An arginine stands on a helix of the target, a GNAT-family acetyltransferase from Sulfobacillus, offering a binder both a charged tip and a long stem to pack against. Nearby lie a histidine, a glutamate and a strand bearing two phenylalanines. The binder is a 66-residue miniprotein that lays two helices across this surface. Every structure and every verdict on binding here comes from computation, not experiment.

Target sequence: MAVDAVTFFDRDSRPYLIREATEEDALDIITVIKEVGQEGHFIANEGEYYTLEQQRHILQNRNPAIQLILVALVDNRVIGTLEAIRGTFMKNRHVATMGMVLRPGFRGQGRGTGLINVLEHWARQHEIAKIAISVFETNVSALHFYQRHGFVMEGRRPNQFVIDGKMVAEIFMAKYIGQ

Starting binder: MKRYYTEYRETFRRYQQSLRSDRRFLRRIGGRPRTPRDEEELRSHRVVLDEAFAVMVKYAELAARR

Predicted starting complex, target first:
């Protein structure tokens, strides 16, 4: 079932919209991920993971009960995206793994809250019991953000990435919304 | 004060409270096999969550209008 568009308000009481992505959002999603990846400090993707055609095909053909793709919009412009994918086996279909990015300049204002709330609503609608994410240890603002939203630390994997010539650990976190 | 923004804030708070109540219930039953009573109570929590979410969405939209 598609998730209806939802308005939220940031810390400055300014509205932003959360909705499921459509194929018309493919370029904007790629652009946001590329921009964040080129910063080099927030996600492992270095700028190009999917072609426009690949992203469009995913948006056209995904099973929405398995894969959620959200966009966050300010003034009708995409400023962030969230993806969640549930396990495809009977043993792990209760777990969704997620990732989220916001464009430079659109962070620090609480706009990730809307993305997380819509994700949790979707997860409950689909009998998902656990939402999992990994975060660079150096991404302290993300760690604090997820902790505020009820995620707990599950583990640390040392020396998983090299960022600016330094070994960086991967922090695993999860929010439990069911058994 | 902005029209409907206060109401939106209250509905957001109520939705968050409903989420916490649902988590407390799930922690209480833990990992044990669910009884028919547990399933009925879970359905009841789900209805409350869905209603609270819908109300929040309504007031957010009203608060975003001029």

Each mutant is made from, and compared with, the best design so far, called the template.

R23K/R46E is predicted to weaken binding. In the template, Arg23 forms a salt bridge with the target's Glu120, despite the like charges of Arg124 and Lys175 nearby, and Arg46 hydrogen-bonds to the backbone of Arg124. Lysine keeps the charge, but glutamate cannot donate that bond. The mutant has no reliable placement, so the explanation is tentative.

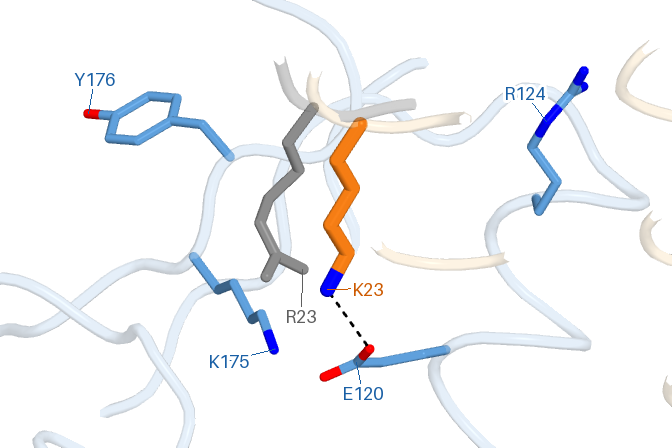
R23K beside the target's Glu120, Arg124 and Lys175, with the old side chain in gray, the new in orange and target residues in blue. Each close-up shows one of several predicted models, with close polar atoms joined by dashes; only those that persist from model to model count as bonds in the text.

F12I/L26M/L49M is far less likely to bind, by the model, and its position on the target is uncertain. The binder's Phe12 had rested on the target's Phe8 and Thr113, Leu26 on Gly178, and Leu49 on Arg124. All three replacements are hydrophobic, which suggests that shape matters somewhere among them.

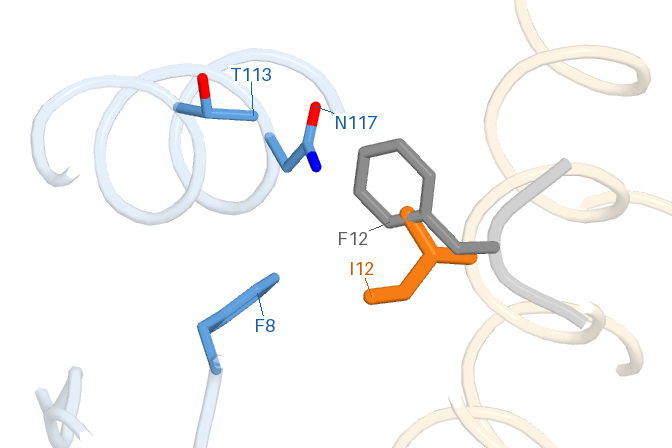
F12I with the target's Phe8, Thr113 and Asn117.

With Y5V/D50T, predicted binding weakens and no clear pose emerges. The template's Tyr5 lies against the target's Phe9 and hydrogen-bonds to Ser13, while Asp50 bonds to the target's Gln125. The shorter, β-branched replacements may not reach these partners, and both suit a helix poorly.

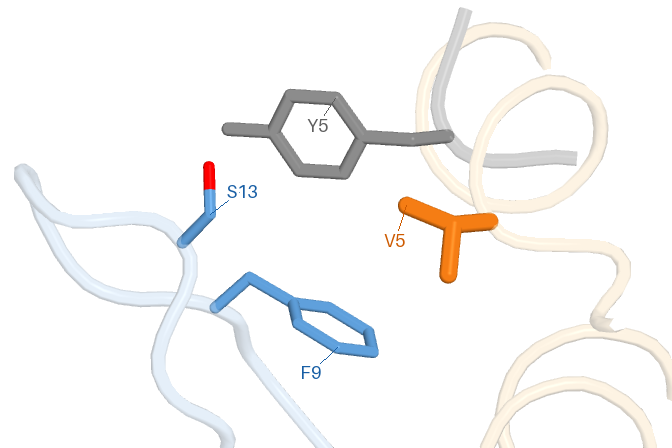
Y5V with the target's Phe9 and Ser13.

F12P/L26F/A60S is predicted to weaken binding greatly, leaving no dependable pose. Proline removes the ring that met the target's Phe8 and probably disturbs the first helix. The other mutations add bulk by the target's Gly178 and a hydroxyl by its Thr7, and may share the blame.

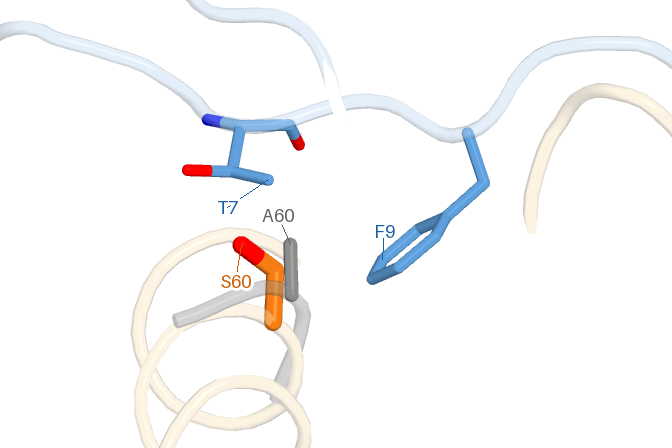
A60S near the target's Thr7 and Phe9, with the mutant laid onto the template's pose.

R46F/A60G is far more likely to bind, by the model, and becomes the template. Where Arg46 made a backbone hydrogen bond, Phe46 packs against the target's His121, Arg124 and Gln125. A neutral ring plausibly suits this patch, covering the histidine and the arginine's stem without adding positive charge. Gly60 only grazes the target's Thr7 and Phe9, whereas alanine packed on Thr7.

Elsewhere, the binder's Tyr15 gains a hydrogen bond to His121, and Asp22 and Leu26 settle against Arg124. Its Leu19 loses its packing on Glu120 and Arg124, and Arg23 no longer sits close to Arg124. The new contacts point toward Phe46, but neither mutation is tried alone.

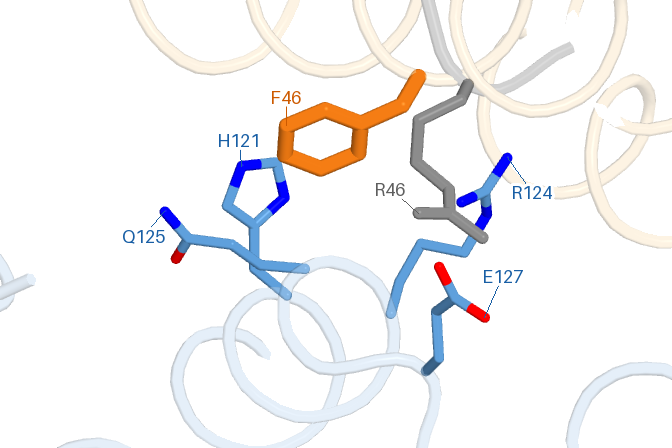
R46F among the target's His121, Arg124, Gln125 and Glu127.

For G30Y/G60Y/A63N, the model predicts much weaker binding and cannot settle on a pose. The template's Gly30 skims the target's Gln179, and Gly60 skims its strand, so there may be no room for tyrosines. Asparagine also puts a polar group where Ala63 met the target's Phe9.

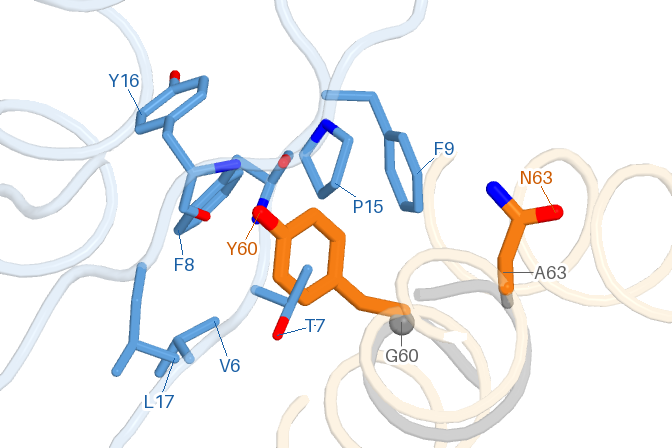
G60Y and A63N near the target's Val6, Thr7, Phe8 and Phe9, with the mutant laid onto the template's pose.

L19I/A63F also makes binding much less likely in the model, with no trustworthy placement. The template's Leu19 has only slight contact with the target's Glu120, whereas Ala63 fits against Phe9. A ring at 63 could crowd the strand, though branching at 19 might also unsettle the helix.

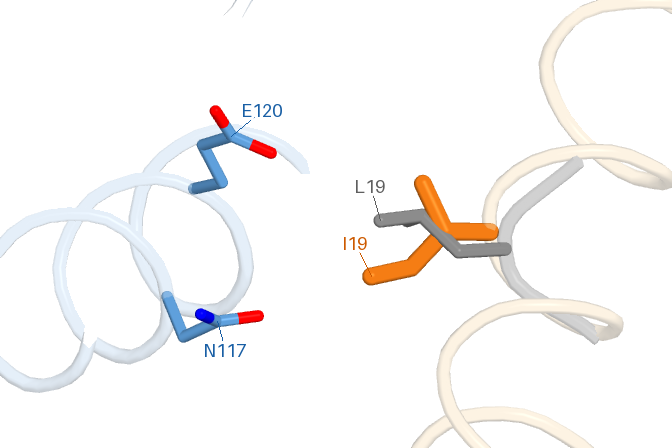
L19I near the target's Asn117 and Glu120, with the mutant laid onto the template's pose.

L26V/G31H is predicted to weaken binding. The binder's Leu26 spans the target's Arg124, Ile177 and Gly178, but valine reaches only Gly178. His31, in the binder's loop, adds just a glancing touch on Gln179. Packing on the target's His121 passes from Leu49 to Asp50. Lost reach at 26 is the likeliest cause.

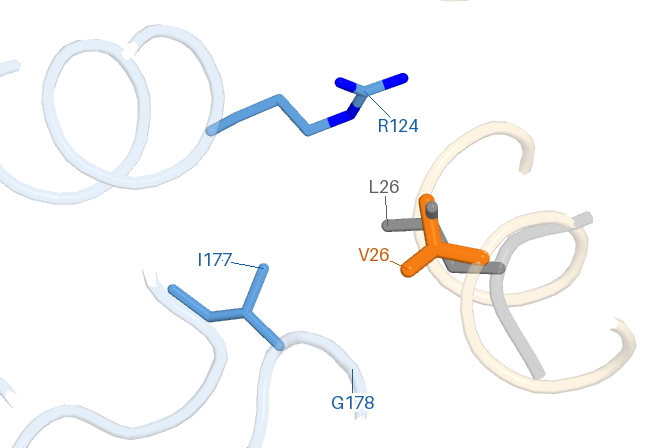
L26V with the target's Arg124, Ile177 and Gly178.

Y8F/L49Q/D50S is much less likely to bind, by the model, and the pose shifts. The new ring at 8 meets the target's Phe8 as well as Phe9. However, Gln49 gives up leucine's packing on His121 and only brushes Arg124, and Ser50 loses aspartate's hydrogen bond to His121. The binder's Tyr15 loses its bond there too, and the Arg23 salt bridge breaks. Fresh packing on the target's Thr113, Tyr176 and Gly178 apparently cannot make up for uncovering the histidine.

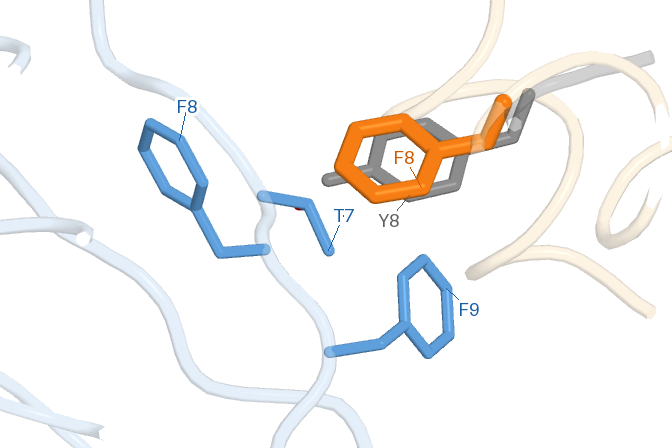
Y8F with the target's Thr7, Phe8 and Phe9.

Predicted binding declines with R27E/R34K/E61K. The binder's Arg34 had formed a salt bridge with the target's Glu127, while Lys34, despite the same charge, only grazes Gln179. Glu27 loses a faint contact with Gly178, and position 61 stays marginal at Thr7. Some packing appears on Thr113 and Thr7, but the binder's Tyr15 and Arg23 lose their bonds to His121 and Glu120. These polar losses may explain the decline.

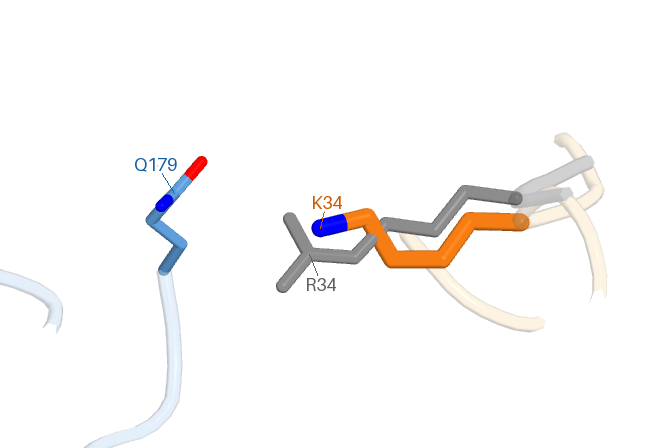
R34K near the target's Gln179, with the old binder laid onto the new pose.

Y5L/Y8W/L42M is predicted to strengthen binding and is carried forward as the template. Leu5 keeps tyrosine's contact with the target's Phe9 but gives up Ser13, to which the binder's Arg9 now hydrogen-bonds. Trp8 covers both Phe8 and Phe9 of the target, where tyrosine covered only Phe9. Met42 retains the backbone hydrogen bond to Arg124 and adds packing on Glu127, and the binder's Leu19 returns to Glu120. Broader packing probably helps, although the credit cannot be divided.

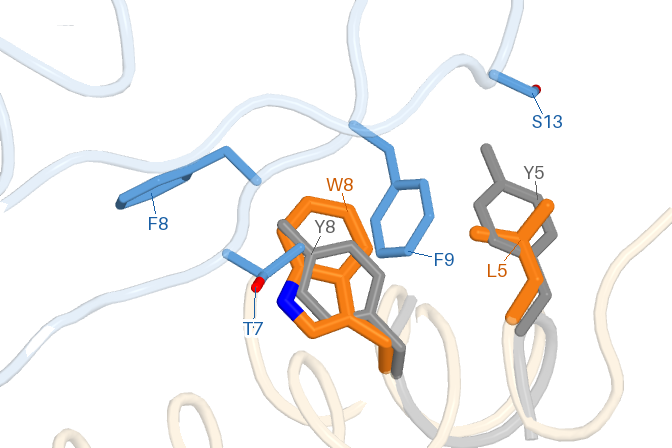
Y8W and Y5L with the target's Thr7, Phe8, Phe9 and Ser13.

L26V/G60A is predicted to weaken binding sharply, and the pose becomes uncertain. Valine shortens the side chain spanning the target's Arg124, Ile177 and Gly178, while alanine restores a methyl group by Thr7. The earlier Val26 mutant kept a pose and lost less, hinting that glycine matters at 60, but its template and companion mutation differed.

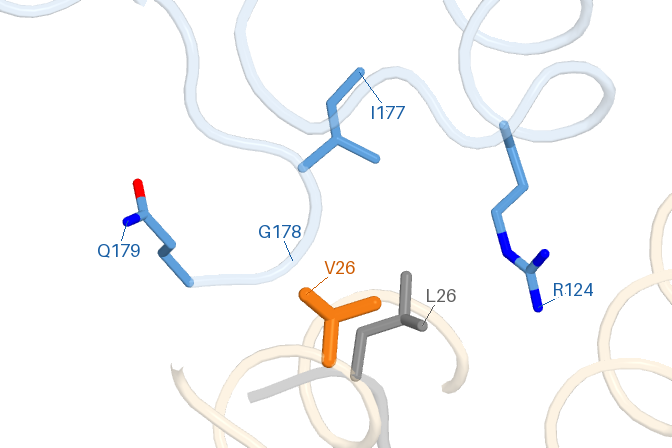
L26V near the target's Arg124, Ile177 and Gly178, with the mutant laid onto the template's pose.

L26W/V57F is far less likely to bind, by the model, which finds no convincing arrangement. Large rings replace the leucine beside the target's Arg124 and the valine resting on its Val6. Either could overfill an already occupied space and hold a helix away from the surface.

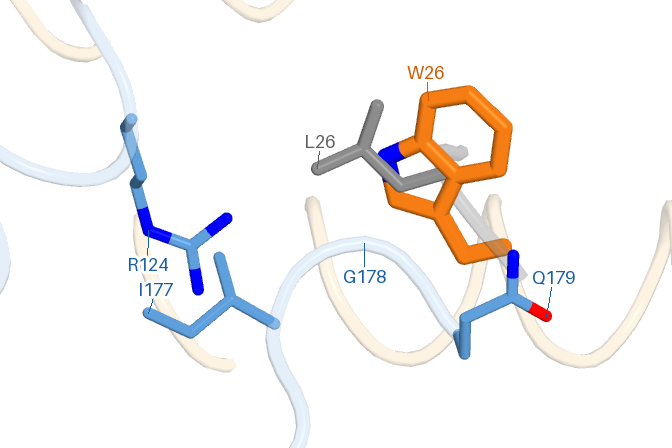
L26W with the target's Arg124, Ile177, Gly178 and Gln179.

W8Y/D22F lowers the modelled likelihood of binding and moves the pose. Tyr8 keeps the target's Phe9 but loses Phe8. Phe22 packs on Ile177, surrendering aspartate's salt bridge and packing with Arg124. The binder's Tyr15 leaves His121 to bond with Arg124, and Leu19 leaves Glu120. New packing on the target's Thr113 and Gln179 seems a poor exchange for these losses.

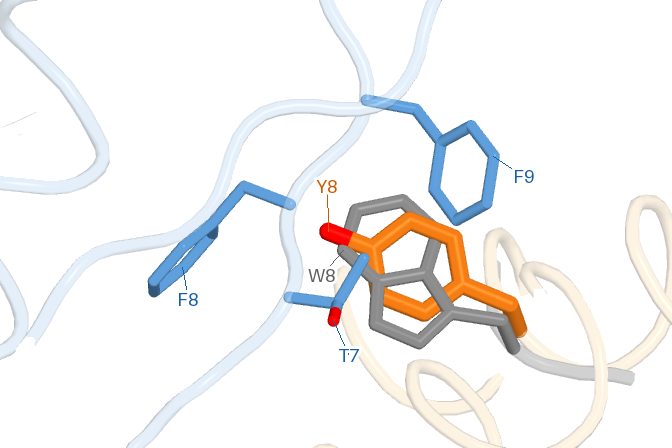
W8Y with the target's Thr7, Phe8 and Phe9.

R9Q/F12R/A63M brings a large drop in predicted binding and no credible pose. The template's Arg9 bonds to the target's Ser13, Phe12 packs on Phe8, and Ala63 on Phe9. A charge beside the aromatic strand, extra bulk at 63 or shorter reach at 9 could each contribute.

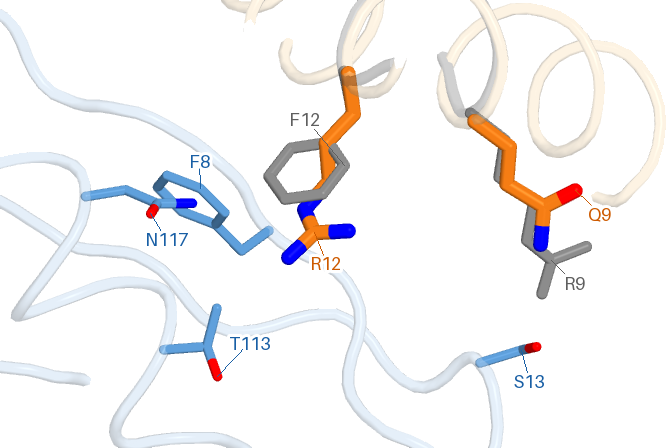
F12R and R9Q with the target's Phe8, Ser13, Thr113 and Asn117.

The best design overall carries Y5L/Y8W/L42M/R46F/A60G. By the model, it is far more likely to bind than the starting binder, and its interface is predicted with confidence.

Its sequence: MKRYLTEWRETFRRYQQSLRSDRRFLRRIGGRPRTPRDEEEMRSHFVVLDEAFAVMVKYGELAARR

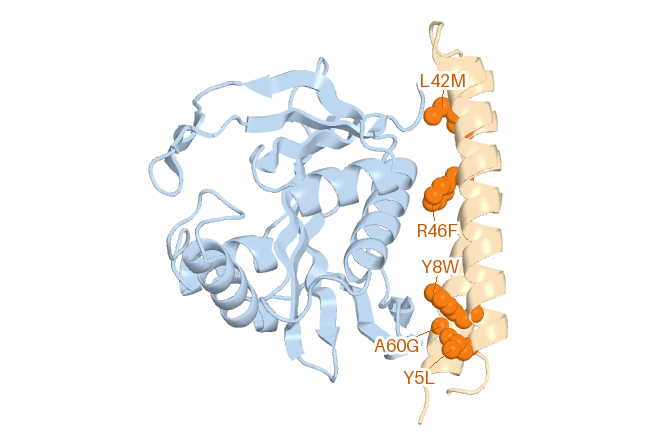
The whole final complex, with the target pale blue, the binder pale orange and side chains that differ from the start as orange spheres.

The predictions favor a binder that encloses the target's His121 and Arg124. Hydrophobic side chains do the packing: an aromatic ring at binder position 46, leucines at 26 and 49, and Phe53. Polar partners complete the fit, with Tyr15 and Asp50 bonding to His121, Gln16 to Asn117, and Asp22 pairing with Arg124. On the flanks, the binder's Arg23 and Arg34 meet Glu120 and Glu127, and Met42 packs on the latter.

Over the target's Phe8 and Phe9, the model favors broad nonpolar cover from Trp8 and Phe12, supported by Leu5 and Met56, with Arg9 reaching Ser13. Where the second helix runs along this strand, it prefers compact residues: Val57, Gly60 and Ala63. The changes to avoid, all inferred from combined mutations, are added bulk at those three positions, a smaller or larger residue at 26, loss of the ring at 12, and loss of the partners of His121 and Arg124.